Researcher: The target is the polymerase beta nucleotidyltransferase domain-containing protein from Candidatus Hydrothermota bacterium.

Target sequence: MTNDEIIKEIVERLKKVPEVKKIIVFGSRARGDYSEESDIDLLVIGDFEGKIVWRRYHLLLNLIDLHEKIDIDIFPLREDELIELVDSGSSFWKEVIHSGSVVYGT

Starting nanobody, numbered sequentially along its chain: QVQLQESGGGLVQAGGSLRLSCAASGTTSSIALSGWYRQAPGKEREFVATIFDDGYTSYADSVKGRFTISRDNAKNTVYLQMNSLKPEDTAVYYCAVIFRSDPKKVYWGQGTQVTVSS

The two are predicted to dock like this:
């Protein structure tokens, strides 16, 4: 399964979850310096409620068979939460926004 | 140890209703997250509904307004009330449960068949 194929499959599954509005791939998969064993790092922006840990599992349950083969790290944030992280000076989240690849949503 | 008992499936005419139950036993832990998924023959398992530990619920667009997920914490049981059933709702329905004591472990039910005739 190619990188494009696995990301497309992730998008097709996650877009059916109503909170999900935007999906950004970041890390090695966005830069193009990945191996088949590299993690898939996802920023998922949406209208989530509840604790981040349960949002993560809410999304990950859709991807269990893929996660058995490749580690999928999901960061499920509301847009206001992401703005607060960037405004607080987080270099990590600034880099994710700047260099990440939008694969779903506007 | 942990056991999930699913029930409530069956054959129903279009426009009818069914109520699925998923009762957890063999643990003292409370449910942190639970949900229902379904799989039609030859298709991928798909999201139906999730309920969080704080009572927040999420539904697939195809079932919103027709299905209601709920839980009874005293019985460690999750329910799916399915109203206005359509032939395209025909699938095996699986409950999924994550307990607070070990959130890395997902427990899946055995599945219950729902068949909606036109």
């Amino acid at each position: 399964m190619t990188n494009d194929e696995i990301i497309k499959e992730i998008v097709e599954r996650l877009k059916k979850v109503p909170e999900v509005k935007k999906i950004i791939v970041f890390g090695s998969r966005a830069r193009g310096d990945y191996s088949e064993e590299s993690d898939i790092d996802l920023l998922v922006i949406g209208d989530f409620e509840g604790k981040i840990v349960w949002r993560r599992y809410h999304l990950l349950l859709n991807l269990i068979d893929l996660h058995e083969k490749i580690d999928i790290d999901i960061f499920p944030l509301r847009e206001d939460e992401l703005i607060e992280l960037v405004d607080s000076g987080s270099s990590f989240w600034k880099e994710v926004i700047h260099s990440g690849s939008v694969v779903y949503g506007t | 140890q942990v056991q999930l008992q699913e029930s409530g499936g069956g054959l129903v005419q279009a426009g009818g209703s069914l109520r699925l139950s998923c009762a957890a036993s063999g643990t003292t832990s409370s449910i942190a997250l639970s949900g229902w998924y379904r799989q039609a023959p030859g298709k991928e398992r798909e999201f139906v509904a999730t309920i969080f530990d704080d009572g927040y619920t999420s539904y697939a667009d195809s079932v919103k307004g027709r299905f209601t997920i709920s839980r009874d914490n005293a019985k460690n049981t999750v329910y799916l009330q399915m109203n206005s059933l359509k032939p395209e709702d025909t699938a095996v329905y699986y409950c999924a449960v994550i307990f607070r004591s070990d959130p890395k472990k997902v427990y899946w039910g055995q599945g219950t068949q729902v068949t909606v005739s036109s």

Modeller: Every structure here, and every gain, loss or neutral effect, is computed rather than measured.

Researcher: Can Y56K with S58H, both in CDR2, be regarded as beneficial for engaging the target?

Modeller: No, the pair is predicted to be highly detrimental, so the starting design remains the baseline. The binder's Tyr56 hydrogen-bonds to target Glu19 and lies against Glu49, while its Ser58 hydrogen-bonds to target Glu19 and His58. The variant has no reliable placement on the target, and neither replacement can be blamed individually.

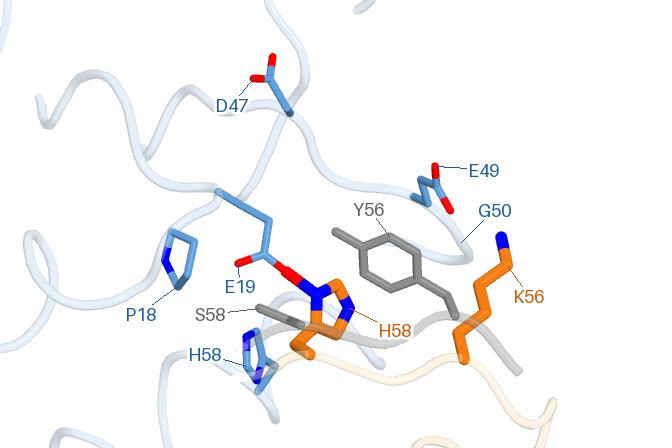
Y56K and S58H near target Glu19, Glu49 and His58, with old side chains gray, new ones orange and target residues blue. Throughout, dashed lines are the polar contacts of just the one model drawn; the discussion ignores those that don't recur across predictions.

Researcher: What consequence does S58K alone have for binding?

Modeller: Predicted binding becomes much weaker, again without a dependable pose. Lysine might seem a natural partner for target Glu19, but I infer that it is too long for the space where serine makes its hydrogen bonds.

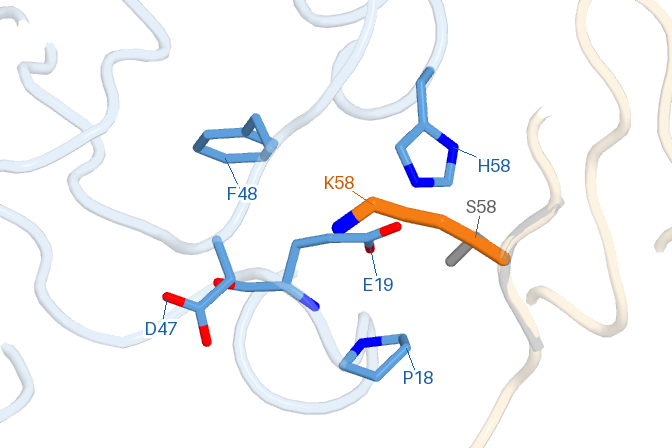
S58K laid onto the earlier design's pose, near target Pro18, Glu19 and His58.

Researcher: Would F52S, in CDR2, strengthen the binder's grip?

Modeller: No, it weakens the modelled grip. The binder's Phe52 rests against target Trp54, Arg55 and His58, whereas serine reaches only Trp54. A broad ring probably covers this stretch of helix in a way that a small polar group cannot.

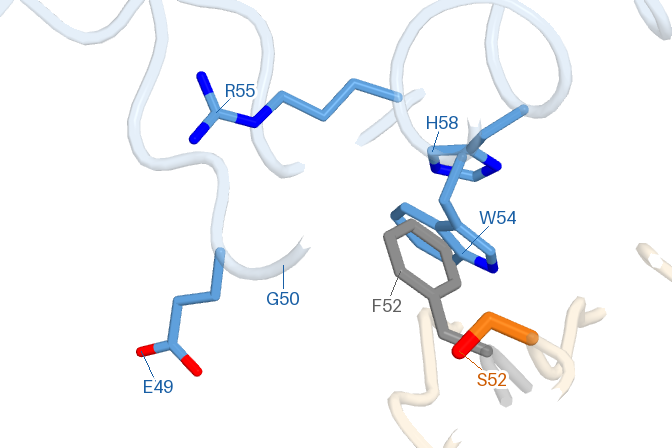
F52S beside target Trp54, Arg55 and His58.

Researcher: Can K104D with V106P, in CDR3, be considered beneficial?

Modeller: Yes, the predictions favor the pair, and this variant becomes the baseline. The binder's Lys104 only grazes target Tyr57, but aspartate hydrogen-bonds to it. Pro106 keeps valine's contact with target Leu61 and extends to Ile64. Proline may also steady the loop, though either replacement could account for the gain.

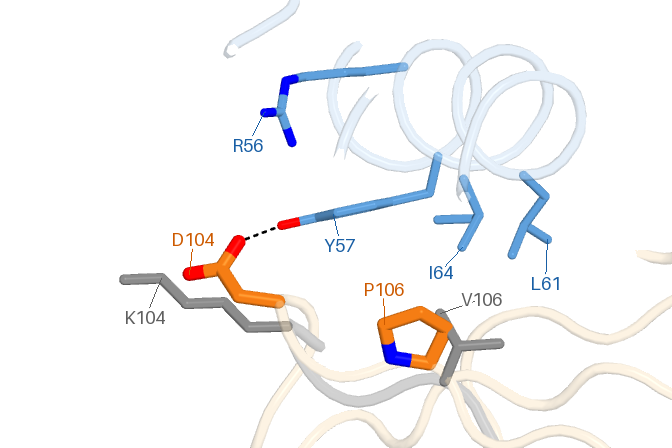
V106P and K104D near target Arg56, Tyr57, Leu61 and Ile64.

Researcher: What do F52Y and D104N together do to binding?

Modeller: It is expected to weaken. The binder's Tyr52 still meets target Trp54 and His58 but loses Arg55. Its Asn104 gives up the hydrogen bond to target Tyr57 and merely brushes Arg56. Both replacements are chemically modest, yet each sheds a contact, so the cost could lie with either.

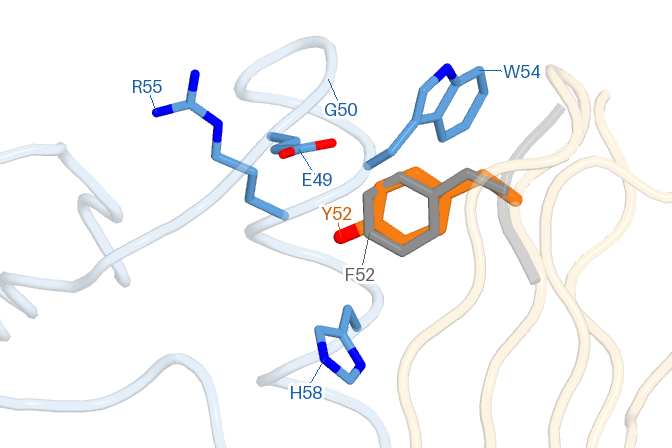
F52Y beside target Trp54, Arg55 and His58.

Researcher: Would A32F in CDR1, combined with F52G, tighten the grip?

Modeller: No, the predicted grip loosens. Where the binder's Ala32 touches target Trp54, phenylalanine also reaches Val53 and Tyr57. Binder Tyr37 gains a hydrogen bond to target Asn62, and binder Tyr56 settles against Trp54. But Gly52 scarcely contacts the target, and the additions apparently fail to make up for the missing ring.

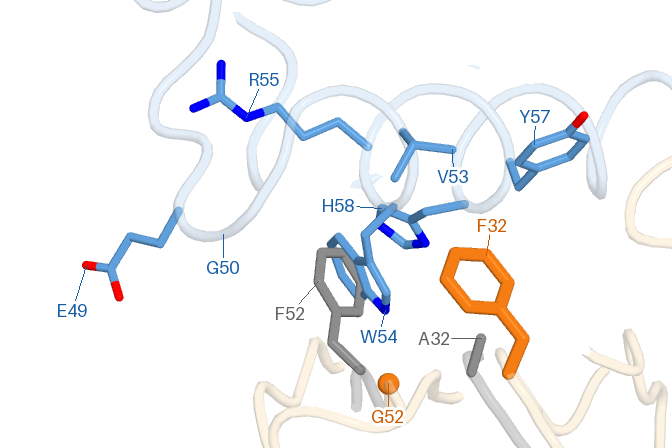
F52G and A32F around target Val53, Trp54, Tyr57 and His58.

Researcher: Is P103V, in CDR3, beneficial for engagement?

Modeller: Yes, it is computed to be beneficial and joins the baseline. The binder's Pro103 lies against target Trp54 and Tyr57; valine keeps the Trp54 contact and hydrogen-bonds to Tyr57 through its backbone. Elsewhere, binder Tyr37 and Ile98 lose contact with target Asn62 and Leu61 respectively, and binder Glu44 approaches the similarly charged target Asp65. With such mixed changes, I can only suggest that the loop sits better without this proline's constraint.

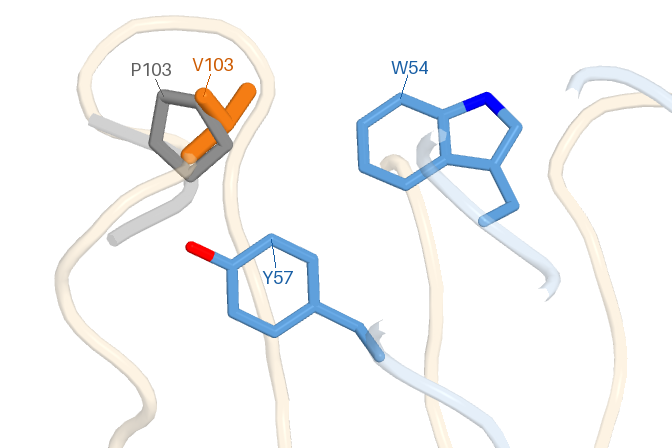
P103V next to target Trp54 and Tyr57.

Researcher: What consequence does T50K, in CDR2, have?

Modeller: Modelled binding becomes far weaker. The binder's Thr50 both nestles against target His58 and hydrogen-bonds to it, and with lysine no convincing pose emerges. A long, charged side chain probably cannot fit where a short hydroxyl-bearing one meets that ring.

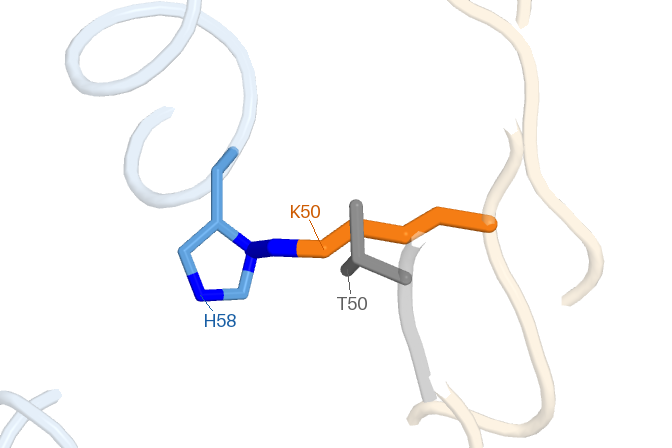
T50K beside target His58.

Researcher: Would S58T strengthen the binder's hold?

Modeller: No, it is predicted to weaken it. Threonine preserves serine's hydrogen bond to target Glu19 and also presses against that residue. Binder Val103 trades its backbone hydrogen bond to target Tyr57 for packing, among other small shifts. Even an extra methyl group may be enough to nudge the binder out of position.

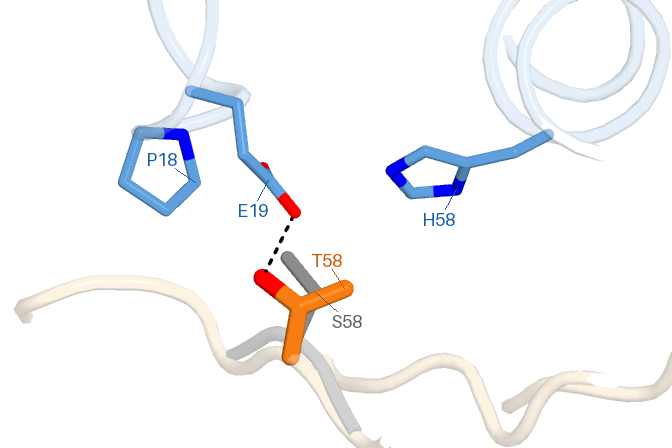
S58T near target Pro18, Glu19 and His58.

Researcher: Can F52S be regarded as beneficial on the present baseline?

Modeller: No, here it is predicted to be severely detrimental. The binder's Phe52 contacts target Trp54 and His58, and serine retains only Trp54. Binder Leu33 also comes away from Trp54, and binder Trp108 from target Leu61, although Tyr37 and Ile98 recover their earlier contacts. The ring seems to help seat other parts of the binder too.

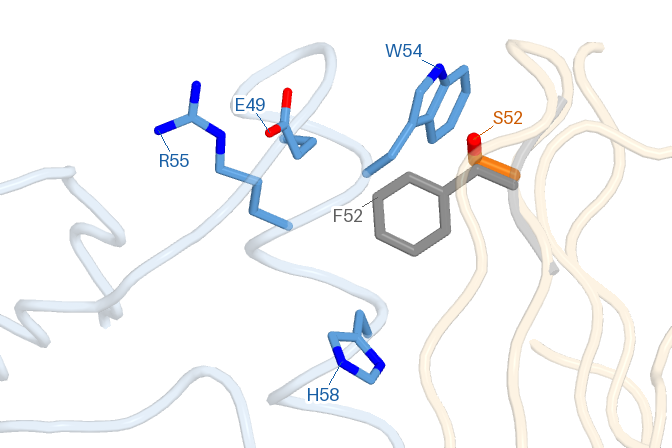
F52S near target Trp54, Arg55 and His58.

Researcher: How does binding respond to D54Q with S58L, both in CDR2?

Modeller: It becomes much weaker in the predictions, with no trustworthy pose. The binder's Asp54 only skims target Gly50, while its Ser58 hydrogen-bonds to target Glu19, which leucine's side chain cannot do. I suspect leucine, given the other replacements at that position, but glutamine's part is unresolved.

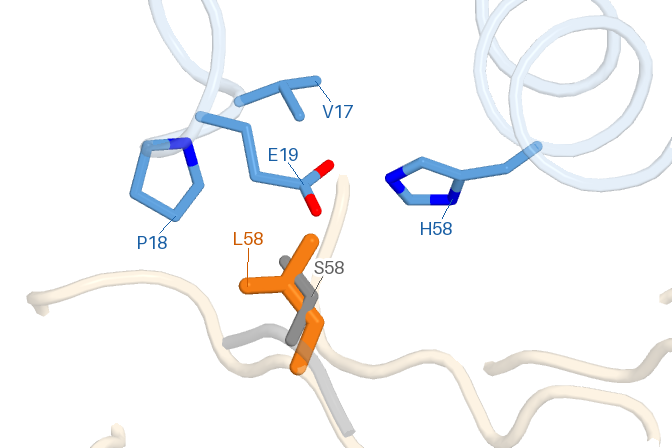
S58L near target Val17, Pro18, Glu19 and His58.

Researcher: Would K105N, in CDR3, strengthen the grip?

Modeller: No, predicted binding stays roughly where it was, and the baseline keeps lysine. Neither side chain makes a lasting contact with the target, which probably explains why removing the charge matters so little.

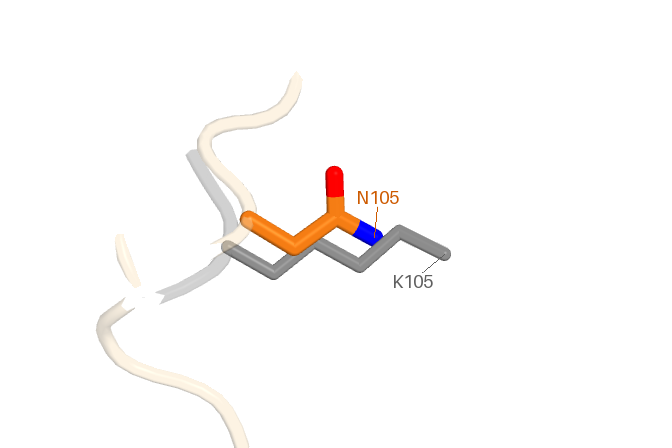
K105N, with no target residue close enough to be drawn.

Researcher: Is V103L beneficial for engagement?

Modeller: No, it is computed to be detrimental. Like valine, leucine touches target Trp54 and makes the backbone hydrogen bond to Tyr57, so the contacts do not explain the decline. Valine's compact shape may simply suit this loop better.

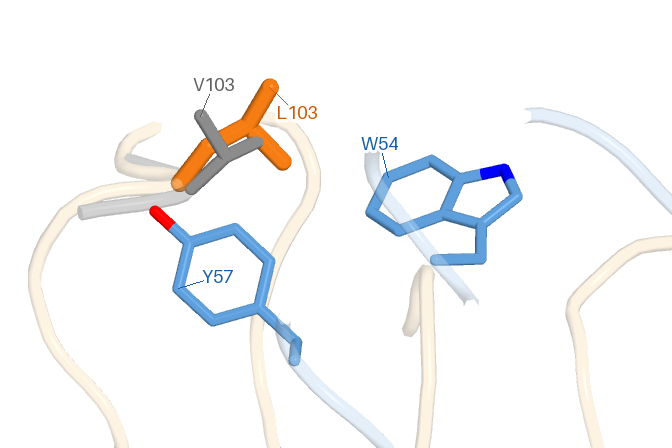
V103L next to target Trp54 and Tyr57.

Researcher: What consequence does Y56K have on its own?

Modeller: Predicted binding becomes stronger, and the baseline takes up Lys56. The binder exchanges tyrosine's hydrogen bond to target Glu19 and packing against Glu49 for a salt bridge with Glu49. Binder Glu44 also meets target Glu9, while binder Asp104 loses its hydrogen bond to Tyr57. A positive charge plausibly suits this acidic loop. That points to S58H as the trouble in the first variant, although the baseline has since changed.

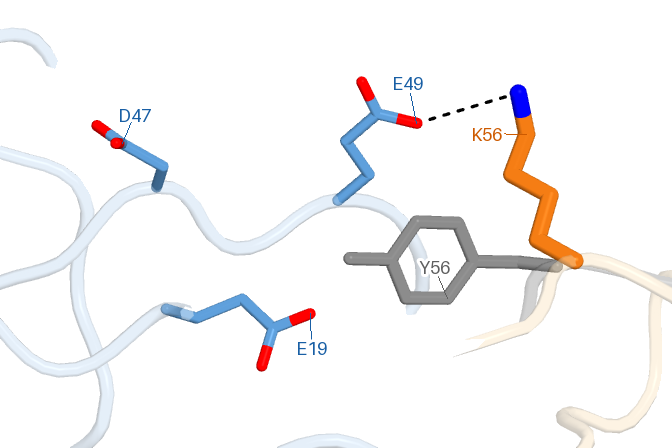
Y56K near target Glu19, Asp47 and Glu49.

Researcher: Would A32W with D53V, in CDR1 and CDR2, improve the grip?

Modeller: No, the modelled grip weakens greatly. The binder's Trp32 spreads over target Val53, Trp54 and Tyr57, where alanine meets just Trp54. Its Val53 still touches target Trp54 but lacks aspartate's hydrogen bond to it. Binder Val103 loses Trp54, though some contacts form elsewhere. Crowding around that target ring, the lost hydrogen bond, or both could be responsible.

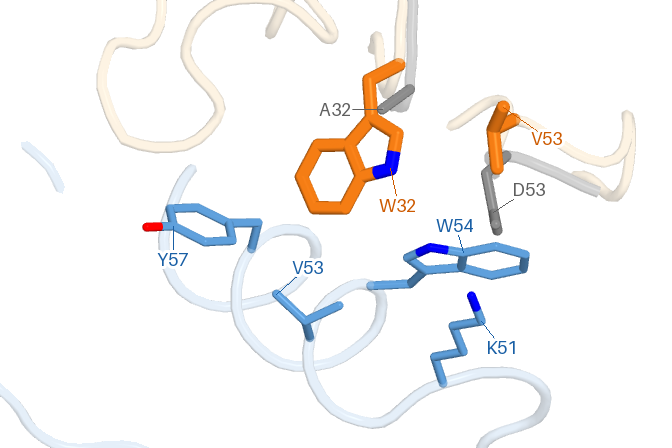
A32W and D53V around target Lys51, Val53, Trp54 and Tyr57.

Researcher: Can I98V, in CDR3, be counted as beneficial?

Modeller: No, it is predicted to be inconsequential, so isoleucine stays. Both side chains lie against target Trp54 and Tyr57. New contacts from binder Ala96 to target Leu61 and binder Pro106 to Tyr57 bring no evident gain. A slightly smaller hydrophobic residue appears to serve equally well.

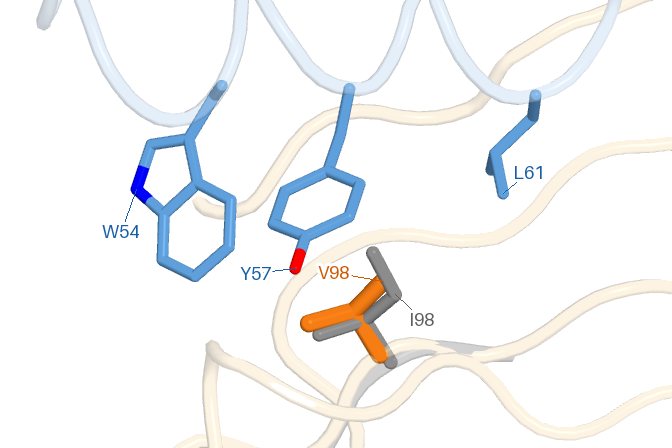
I98V near target Trp54, Tyr57 and Leu61.

Researcher: What happens to binding with S58N and I98N together?

Modeller: It is expected to become far weaker, and the binder finds no credible pose. Asparagine is bulkier than the serine that hydrogen-bonds to target Glu19, and much more polar than the isoleucine lying against target Trp54 and Tyr57. Either mismatch could be enough.

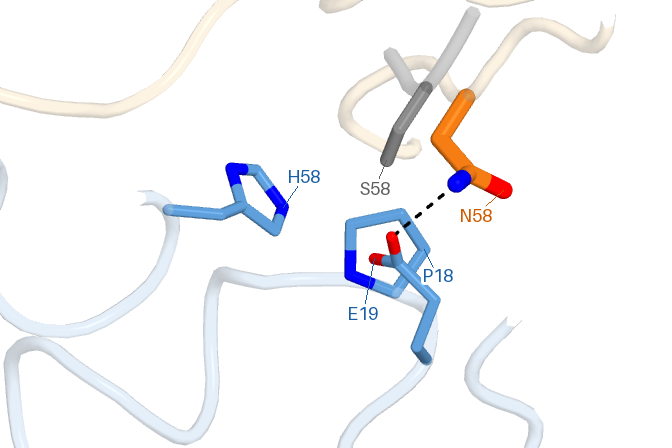
S58N near target Pro18, Glu19 and His58.

Researcher: Would A32G in CDR1, with A96V at the base of CDR3, strengthen the grip?

Modeller: Yes, predicted binding strengthens, and both replacements enter the baseline. The binder's Gly32 gives up most of alanine's contact with target Trp54, while its Val96 rests against target Leu61, which alanine hardly reaches. Binder Tyr37 gains a hydrogen bond to target Asn62, and binder Val103 meets target Val53. Losses include Val103's backbone hydrogen bond and a salt bridge from binder Glu46 to target Lys16. Valine may fill a gap while glycine makes room, but their contributions cannot be separated.

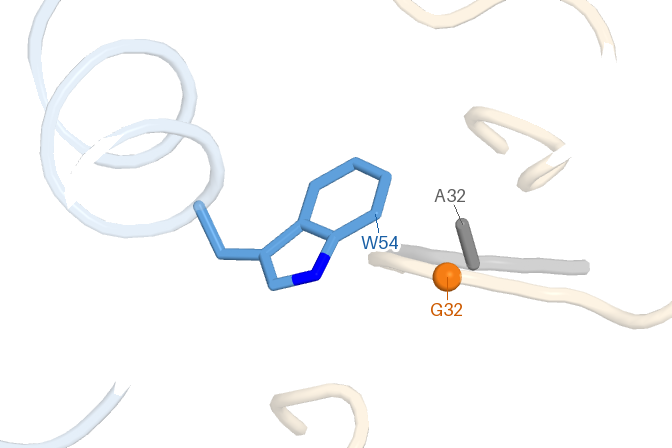
A32G beside target Trp54.

Researcher: Which design is best overall?

Modeller: This last baseline, which carries A32G, Y56K, A96V, P103V, K104D and V106P. It is predicted to bind far better than the starting design, with a confidently modelled interface.

Its sequence: QVQLQESGGGLVQAGGSLRLSCAASGTTSSIGLSGWYRQAPGKEREFVATIFDDGKTSYADSVKGRFTISRDNAKNTVYLQMNSLKPEDTAVYYCVVIFRSDVDKPYWGQGTQVTVSS

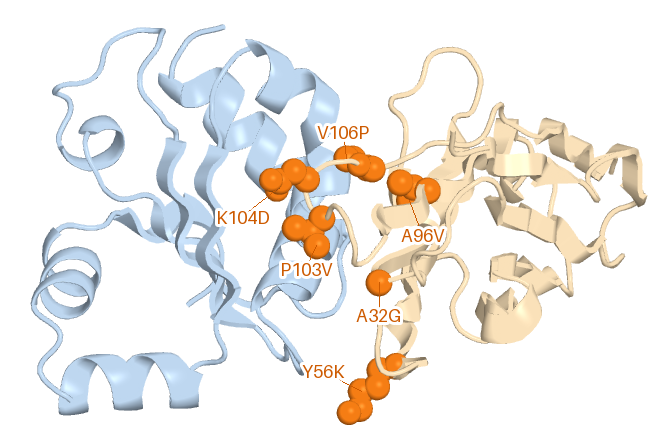
The whole final complex, with the target pale blue, the binder pale orange and side chains that differ from the start shown as orange spheres.

Researcher: What does this target want from a binder?

Modeller: The predictions favor close-fitting hydrophobic coverage of the target helix bearing Trp54, Tyr57, His58 and Leu61. On the binder, that means phenylalanine at 52, isoleucine or valine at 98, and valine rather than proline or leucine at 103, supported by Leu33, Tyr37 and Phe47. Binder Val96 and Pro106 cover target Leu61, though each arrives with a partner replacement, as do Gly32 and Asp104.

They also favor short polar side chains: binder Thr50 against target His58, Ser58 against Glu19, Asp53 against Trp54 and Asp104 against Tyr57. A lysine at binder position 56 suits target Glu49.

The predictions argue against enlarging binder Ser58, putting lysine at 50 or stripping the ring from 52. Large aromatics at 32 and asparagine at 98 are also suspect, although they appear only in pairs. Additional contacts alone are a poor guide, since several variants gain them and still lose predicted affinity.